# Tuning a nanobody against a clostridial Hpt domain

The target, an Hpt domain-containing protein from Clostridia (possibly just one domain of it): MDAKEKEILMDAGIDVDGGIERCMGNEALYKKLIKRIWQDTNYQEVLSGMEAGSMDQVLKAAHTLKGISGNLGFTRLYEITEEIVKQIREEHYEEIGDKIAELTENYEKVMSALDKTGNH

The starting binder, a 125-residue nanobody: QVQLVESGGGSVQAGGSLRLSCAASGSTSLVQAMGWFRQAPGKEREGVAALRTKTGDTYYANSVKGRFTVSLDNAKNTVYLQMNSLKPEDTALYYCAAMLSRFQRLFEPQSYLYWGQGTQVTVSA

Structure prediction before any mutation:
Amino acid sequence: MDAKEKEILMDAGIDVDGGIERCMGNEALYKKLIKRIWQDTNYQEVLSGMEAGSMDQVLKAAHTLKGISGNLGFTRLYEITEEIVKQIREEHYEEIGDKIAELTENYEKVMSALDKTGNH
Amino acid sequence: QVQLVESGGGSVQAGGSLRLSCAASGSTSLVQAMGWFRQAPGKEREGVAALRTKTGDTYYANSVKGRFTVSLDNAKNTVYLQMNSLKPEDTALYYCAAMLSRFQRLFEPQSYLYWGQGTQVTVSA
């Protein structure tokens, strides 16, 4: 992975080195795994759950997206989804709208960086 | 939630035309893309055409380019698939699908959260 690609990914909050290390140093495996995010629907499920007023749907989708984010080194997405899960479990919904907006912003940053670097 | 209902399927001879409709209801303002997929017996579901609802941009599988046209009527929340110069190999169950993200792959079924029940198209030689 060249330095320009790595910089773009890291600026989007992707811990590239940690992700590769979790793949036993196999960069090709890591790049294969991050491309699977293009088929993942958990972000859409969060949006759908918020529209429906279903905190159960939001919780399940955010928790899954948190796991994916942790494994792939999407550090900011991991932190945001972790907070969404925490707020729902504690039934503290006053700021959940703000956290969903933050999720959207960060999800779009990650996906844009993957697109720009050819990680489809 | 988004509900999708397809209609307009039927039987036609090769060279004929059909127009499929997909009426969308529910939380349609969240929809970022609509896709048409098809599945022939014994085959996997494949993308046919797609439309980005916010820009109106359209996309086609190579096998249907120049023969099929996808369009959107915003007033009716309805997506159409105009199918011209139909061939027997176009015979399939046709599905409408919707996604809430602009970053998912348009021709991958796994990218779509909402699906209709399908409408049958049969093209005889």

The site was a mostly helical surface. The binder's CDR3 lay across the target's Trp38, Gln44, Ser48, Tyr107, Glu108 and Met111, while CDR1 met the target's Glu51. Numbering runs sequentially along each chain rather than following an antibody scheme.

All structures and binding effects here are model predictions, so experiments might show something different. Every swap was in the binder, and the contact partners named are the target's. Each variant was built on and compared with the baseline, the best design up to that point.

## 1. Positions 103 and 105

This variant changed phenylalanine 103 to arginine and arginine 105 to asparagine. Phe103 had packed against the target's Trp38, Glu108 and Met111, and Arg105 had hydrogen-bonded to the backbone of His120.

The pair was predicted to weaken binding severely and was dropped. No reliable pose emerged. A charged arginine probably suited the greasy Trp38 and Met111 patch poorly, though Asn105 may have contributed.

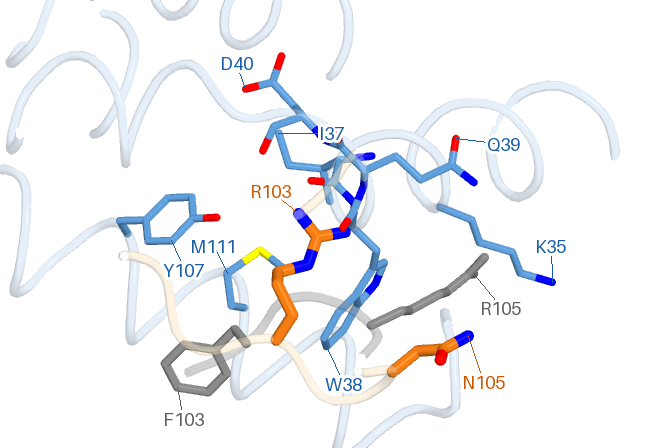
Phenylalanine 103 to arginine and arginine 105 to asparagine, overlaid on the baseline pose, with old side chains gray, new ones orange and target residues such as Trp38 and Met111 blue. Only one of the repeated predictions is pictured each time, with dashes for its possible hydrogen bonds; some don't hold up in repeat predictions, and the text doesn't count them.

## 2. Positions 27, 103 and 111

The swaps were serine 27 to isoleucine, phenylalanine 103 to leucine and serine 111 to proline. Ser27 had hydrogen-bonded to the target's Glu51, Phe103 had rested on Trp38, and the backbone of Ser111 had bonded to Gln44.

Predicted binding weakened sharply, so the baseline stayed. The complex could not be placed with confidence. Any of the swaps might have been responsible: isoleucine lacks the hydroxyl, leucine lacks the flat ring, and proline constrains the backbone.

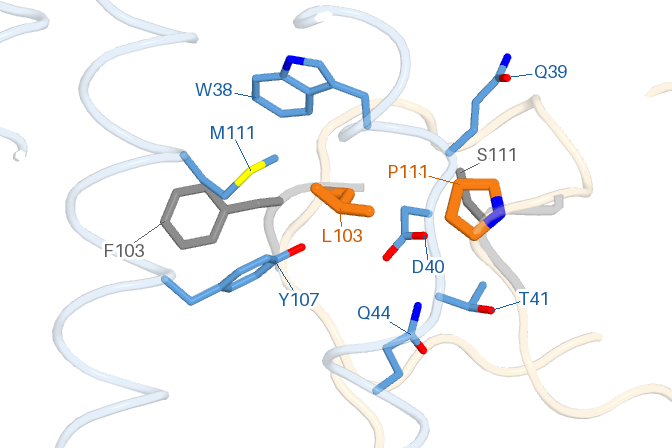
Phenylalanine 103 to leucine and serine 111 to proline, overlaid on the baseline pose near the target's Trp38, Gln44 and Met111.

## 3. Positions 100, 102 and 103

Here the swaps were leucine 100 to phenylalanine, arginine 102 to threonine and phenylalanine 103 to lysine. Leu100 had packed on the target's Gln44 and Ser48, with a backbone hydrogen bond to Gln44. Arg102 had formed a salt bridge with Glu108, and Phe103 had covered Trp38 and Met111.

The combination was predicted to weaken binding greatly and was discarded. It had no dependable pose, plausibly because it removed an ion pair and put a charge on the nonpolar patch at the same time.

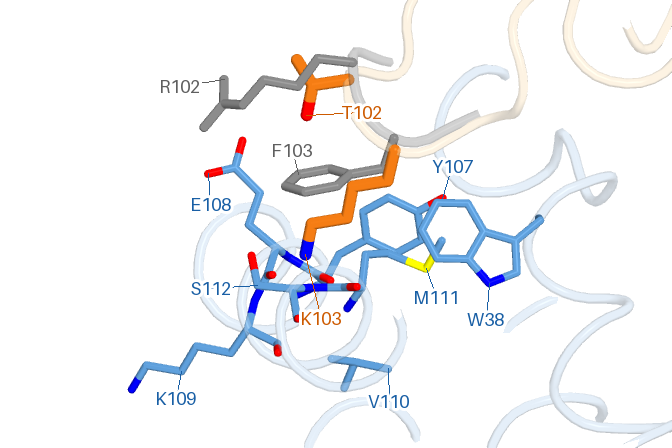
Phenylalanine 103 to lysine and arginine 102 to threonine, overlaid on the baseline pose beside the target's Trp38, Glu108 and Met111.

## 4. Positions 100, 102 and 113

Next came leucine 100 to phenylalanine, arginine 102 to histidine and leucine 113 to proline. Both leucines had leaned on the target's Gln44, with Leu113 also reaching Glu45, while Arg102 had paired with Glu108.

Binding was predicted to be far weaker, and the baseline held. The pose was uncertain. Histidine, shorter and mostly neutral, is a poor stand-in for a salt-bridging arginine, but the bulkier ring or the proline could equally have disturbed CDR3.

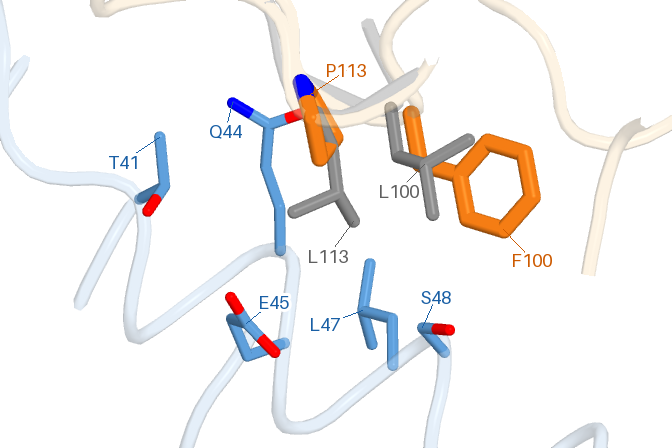
Leucine 100 to phenylalanine and leucine 113 to proline, overlaid on the baseline pose along the target's Gln44, Glu45 and Ser48.

## 5. Positions 100 and 111

This variant combined leucine 100 to valine with serine 111 to proline. Both old residues had made backbone hydrogen bonds to the target's Gln44, and the leucine had also packed on Ser48.

A large weakening of binding was predicted, and neither swap was kept. No convincing complex formed. Valine has less reach than leucine and proline has no backbone NH, so the grip on Gln44 may have suffered from both sides.

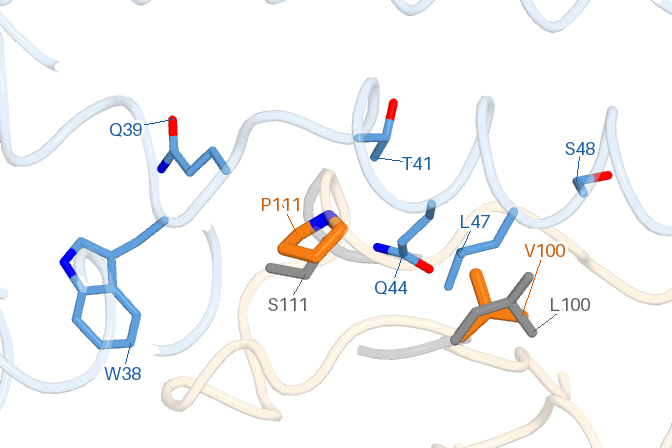
Leucine 100 to valine and serine 111 to proline, overlaid on the baseline pose around the target's Gln44, Leu47 and Ser48.

## 6. Position 111

The only swap was serine 111 to threonine. The serine had contacted the target's Gln44 through a backbone hydrogen bond.

This was predicted to strengthen binding, and it became the baseline. Thr111 kept that bond, and the binder's Ser101 gained packing against the target's Tyr43. Threonine retains a hydroxyl while adding a methyl branch, which may have steadied CDR3 in a shape that fitted the helix better.

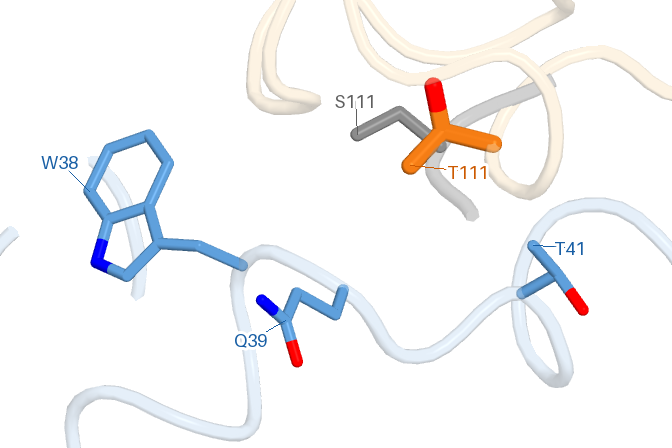
Serine 111 to threonine, near the target's Trp38, Gln39 and Thr41.

## 7. Positions 100, 101 and 104

The swaps were leucine 100 to asparagine, serine 101 to glutamate and glutamine 104 to lysine. In this baseline, Leu100 had packed on the target's Gln44, Leu47 and Ser48, and Ser101 on Tyr43 and Gln44. Gln104 had hydrogen-bonded to Tyr107 and the backbone of Asp40.

Together they were predicted to weaken binding drastically and were rejected. The binder found no trustworthy pose. Losing the leucine's nonpolar surface while pushing charges into the interface probably cost too much.

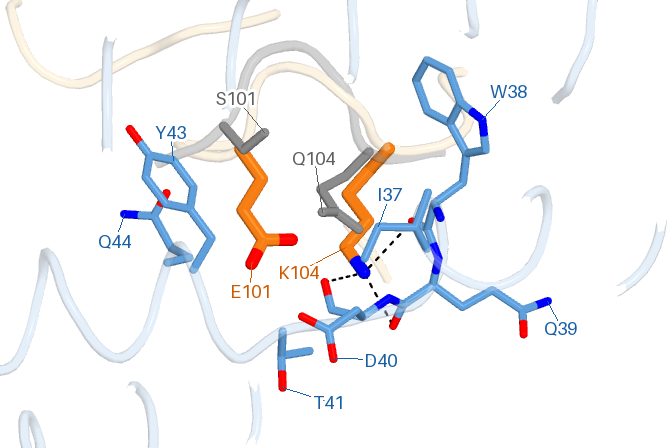
Glutamine 104 to lysine and serine 101 to glutamate, with the target's Trp38, Asp40, Tyr43 and Gln44.

## 8. Positions 27 and 113

This variant paired serine 27 to lysine with leucine 113 to proline. Ser27 had hydrogen-bonded to the target's Glu51, and Leu113 had lain against Thr41, Gln44 and Glu45.

Modelled binding was much weaker, so nothing carried forward. The placement was unreliable. Lysine could in principle pair with Glu51, but any such benefit may have been swamped by proline stripping away packing and bending CDR3.

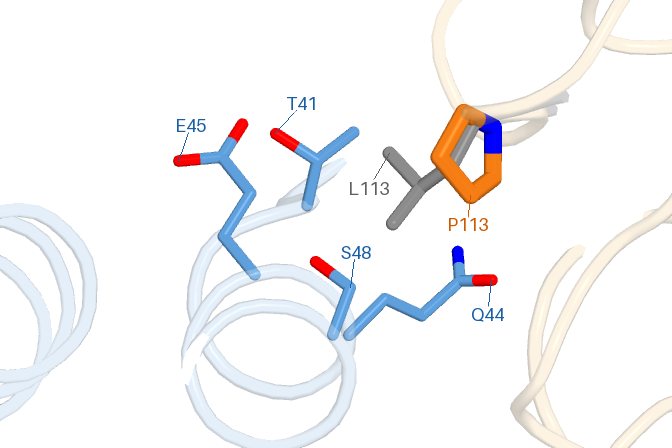
Leucine 113 to proline, beside the target's Thr41, Gln44 and Glu45.

## 9. Positions 105 and 113

The swaps were arginine 105 to phenylalanine and leucine 113 to tyrosine. Arg105 had only grazed the target's Trp38, Gln39 and His120, whereas Leu113 had packed on Thr41, Gln44 and Glu45.

These were predicted to weaken binding heavily, and the baseline remained. The binder moved to a different pose, with Phe105 on the target's Leu33, Ile68 and Leu72, and Tyr113 just brushing Met24. The new aromatic surface may have favored another hydrophobic patch at the expense of the original fit.

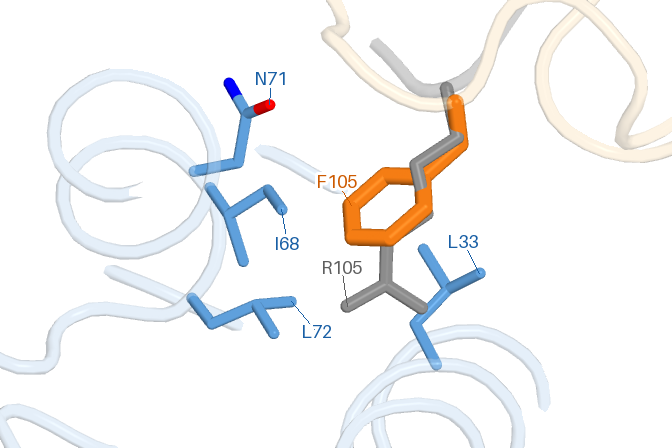
Arginine 105 to phenylalanine, with the old binder overlaid on the variant's pose near the target's Leu33, Ile68 and Leu72.

## 10. Positions 111 and 113

Here the swaps were threonine 111 to isoleucine and leucine 113 to proline. The backbone of Thr111 had bonded to the target's Gln44, and Leu113 had rested on the same helix.

The prediction was a steep weakening of binding, and the pair was set aside. No pose was well supported. Proline 113 was again a suspect, although it never appeared alone, and isoleucine also removed the hydroxyl shared by serine and threonine.

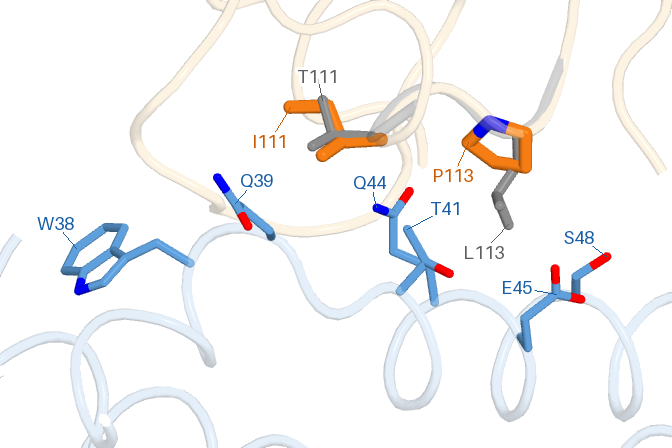
Leucine 113 to proline and threonine 111 to isoleucine, overlaid on the baseline pose by the target's Thr41, Gln44 and Glu45.

## 11. Positions 99, 102 and 105

This variant carried methionine 99 to tyrosine, arginine 102 to glutamine and arginine 105 to asparagine. All had made only light contact in the baseline: Met99 with the target's Gln44, Arg102 with Glu108 and Ser112, and Arg105 with Trp38, Gln39 and His120.

They were predicted to weaken binding by a wide margin and were not kept. The pose became uncertain, which such faint contacts do not explain. Perhaps the arginines supplied longer-range attraction to this acidic surface, or tyrosine distorted the base of CDR3.

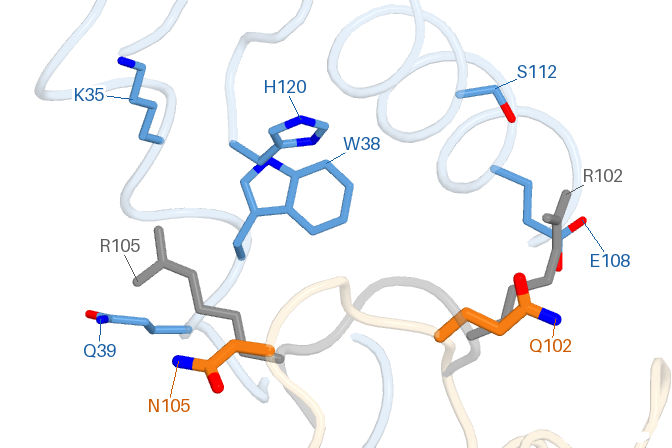
Arginine 102 to glutamine and arginine 105 to asparagine, overlaid on the baseline pose near the target's Trp38, Glu108 and His120.

## 12. Position 104

The single swap was glutamine 104 to methionine. The glutamine had hydrogen-bonded to the target's Tyr107 and the backbone of Asp40.

Predicted binding was essentially unchanged, so the baseline stayed. Met104 packed on the target's Trp38 instead. The binder's Gln1 gained a hydrogen bond to Ser48, while its Ser101 lost contact with Tyr43. Nonpolar packing on the indole ring apparently made up for the lost polar bonds.

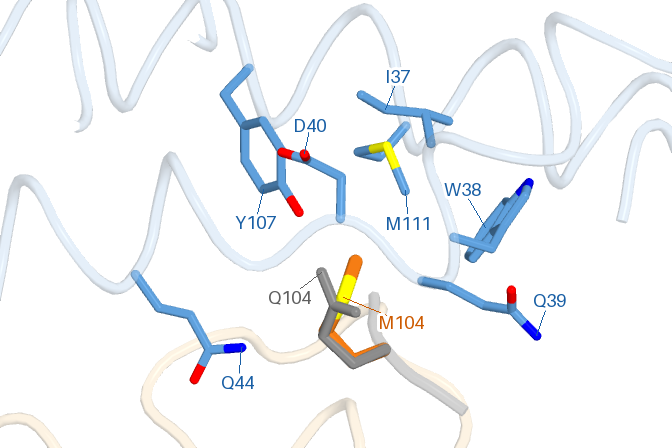
Glutamine 104 to methionine, among the target's Trp38, Asp40 and Tyr107.

## 13. Positions 111 and 113

The swaps were threonine 111 to aspartate and leucine 113 to isoleucine. Thr111 had made its backbone bond to the target's Gln44, and Leu113 had touched Thr41, Gln44 and Glu45.

This pair was predicted to weaken binding profoundly and was abandoned. It gave no credible pose. Aspartate may have been repelled by a region containing the target's Asp40 and Glu45, though isoleucine's different branching could also have spoiled the packing.

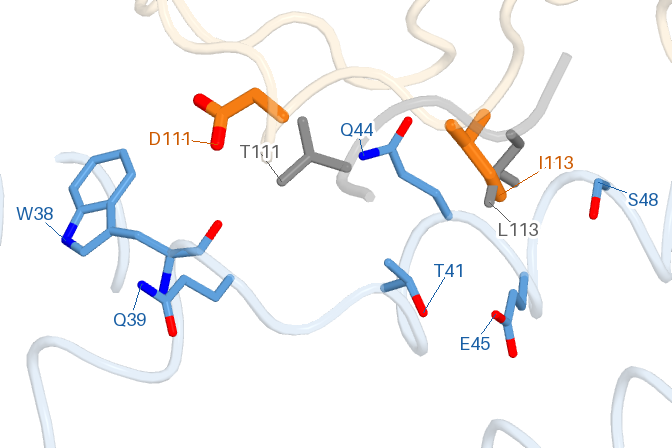
Leucine 113 to isoleucine and threonine 111 to aspartate, overlaid on the baseline pose near the target's Thr41, Gln44 and Glu45.

## 14. Positions 27 and 104

This variant joined serine 27 to glycine with glutamine 104 to methionine. Ser27 had packed on and hydrogen-bonded to the target's Glu51, and Gln104 had bonded to Asp40 and Tyr107.

The swaps were predicted to strengthen binding, and both entered the baseline. Gly27 bonded to Glu51 through its backbone, and Met104 packed on Trp38, with the binder's Gln1 and Ser101 shifting as in variant 12. Since methionine alone had been neutral, glycine probably made the difference in this background, perhaps by letting the CDR1 backbone turn toward the glutamate.

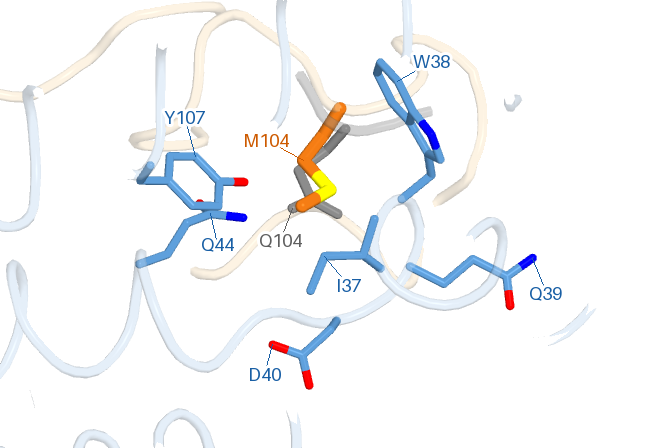
Glutamine 104 to methionine, with the target's Trp38, Gln39 and Tyr107.

## 15. Positions 27 and 30

Next were glycine 27 to alanine and leucine 30 to isoleucine. Gly27 had made a backbone hydrogen bond to the target's Glu51, and Leu30 had packed against that same residue.

Binding was predicted to weaken, so the baseline held. Both new residues packed on Glu51, but the hydrogen bond from position 27 was gone. Alanine has neither glycine's flexibility nor serine's hydroxyl, which may explain the loss, although an effect of Ile30 could not be excluded.

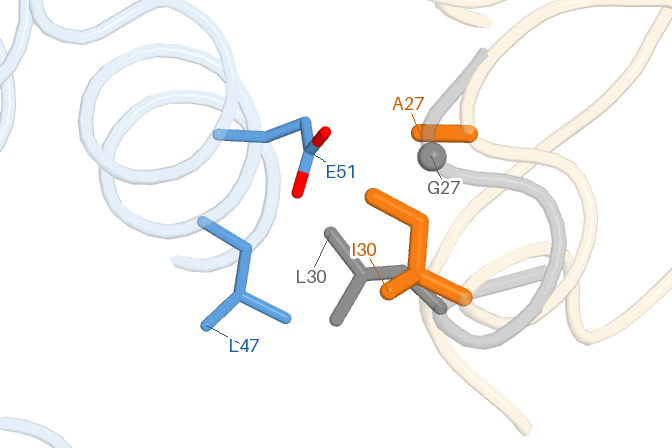
Leucine 30 to isoleucine and glycine 27 to alanine, beside the target's Leu47 and Glu51.

## 16. Positions 100 and 103

The swaps were leucine 100 to threonine and phenylalanine 103 to tyrosine. Leu100 had covered the target's Gln44, Leu47 and Ser48, and Phe103 had nestled against Trp38, Glu108, Met111 and Ser112.

Much weaker binding was predicted, and both were dropped. No pose could be trusted. Each swap put a hydroxyl where a purely nonpolar side chain had packed, and burying one without a partner is costly. Threonine's shorter reach may also have mattered.

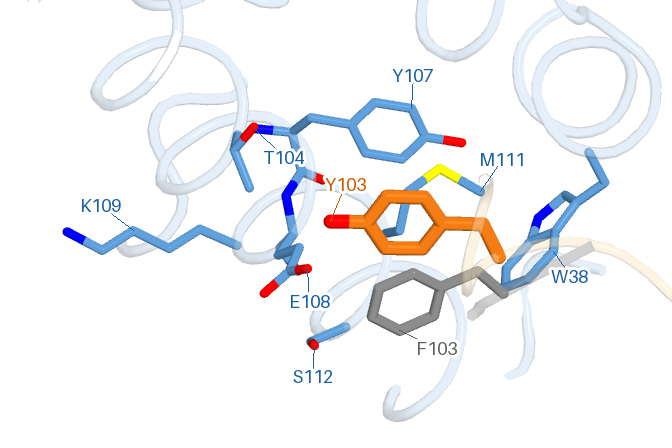
Phenylalanine 103 to tyrosine, overlaid on the baseline pose among the target's Trp38, Glu108, Met111 and Ser112.

## 17. Positions 27, 52 and 55

This variant changed glycine 27 to serine, arginine 52 to asparagine and threonine 55 to aspartate. Gly27 had bonded to the target's Glu51 through its backbone, while Arg52 and Thr55, in CDR2, had no persistent target contact.

The set was predicted to strengthen binding and became the baseline. Ser27 again hydrogen-bonded to and packed on Glu51. The binder's Ser101 gained packing on Tyr43 and Tyr107, its Met104 reached Gln39, and its Gln1 lost the bond to Ser48.

Asn52 and Asp55 still made no lasting contact, yet they were the only differences from variant 12, which pointed to the CDR2 pair as helpful. Their contacts do not explain why, though they may have influenced how CDR3 sat.

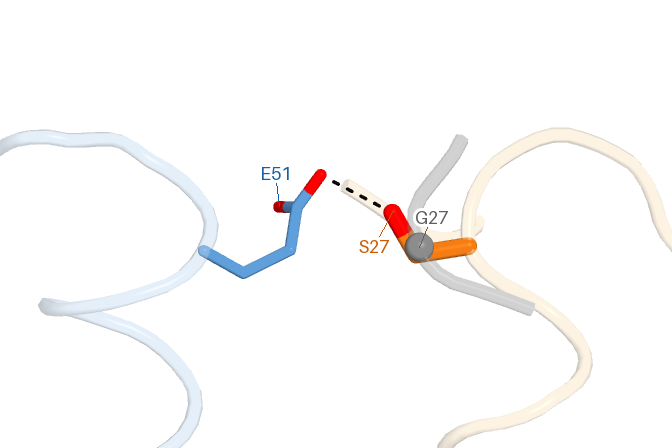
Glycine 27 to serine, next to the target's Glu51.

## The resulting design

The best design overall was variant 17: QVQLVESGGGSVQAGGSLRLSCAASGSTSLVQAMGWFRQAPGKEREGVAALNTKDGDTYYANSVKGRFTVSLDNAKNTVYLQMNSLKPEDTALYYCAAMLSRFMRLFEPQTYLYWGQGTQVTVSA

It differed from the start by arginine 52 to asparagine, threonine 55 to aspartate, glutamine 104 to methionine and serine 111 to threonine. It was predicted to bind far more strongly, with a confidently modelled interface.

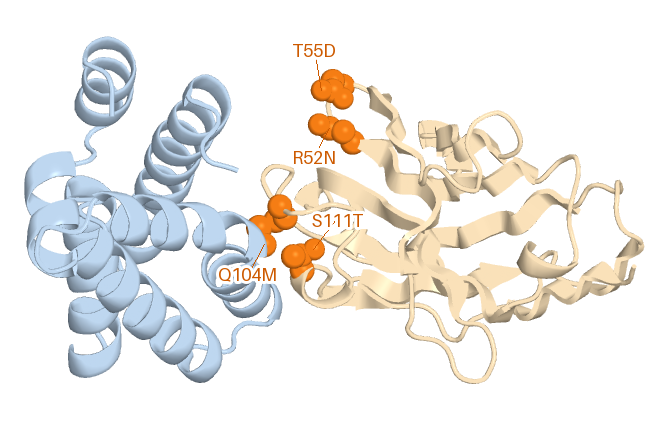
The whole final complex, with the target pale blue, the binder pale orange and the side chains that differ from the start as orange spheres.

## What this target wants

The predictions favored a CDR3 that covered the target's Trp38 and gripped its Gln44. On the binder, that meant phenylalanine at 103 against Trp38 and Met111, with methionine or glutamine at 104. Arg102 formed a salt bridge with Glu108, and Arg105 packed on Trp38 and Gln39 while bonding to the target's backbone.

Around the target's Gln44, the favored binder had leucines at 100 and 113, backbone hydrogen bonds from 100 and 111, and threonine over serine at 111. A small Ser101 fitted against Tyr43 and Tyr107, and Tyr114 bonded to Ser48. At the target's Glu51, the predictions favored a hydrogen bond from serine or glycine at 27, with Leu30 alongside. In CDR2, they favored Asn52 and Asp55 together.

They disfavored variants with proline at 111 or 113, aspartate at 111, or replacements for Leu100, Arg102, Phe103, Arg105 or Leu113. Those swaps always came in combinations, so they mark risky positions without showing that each was harmful alone.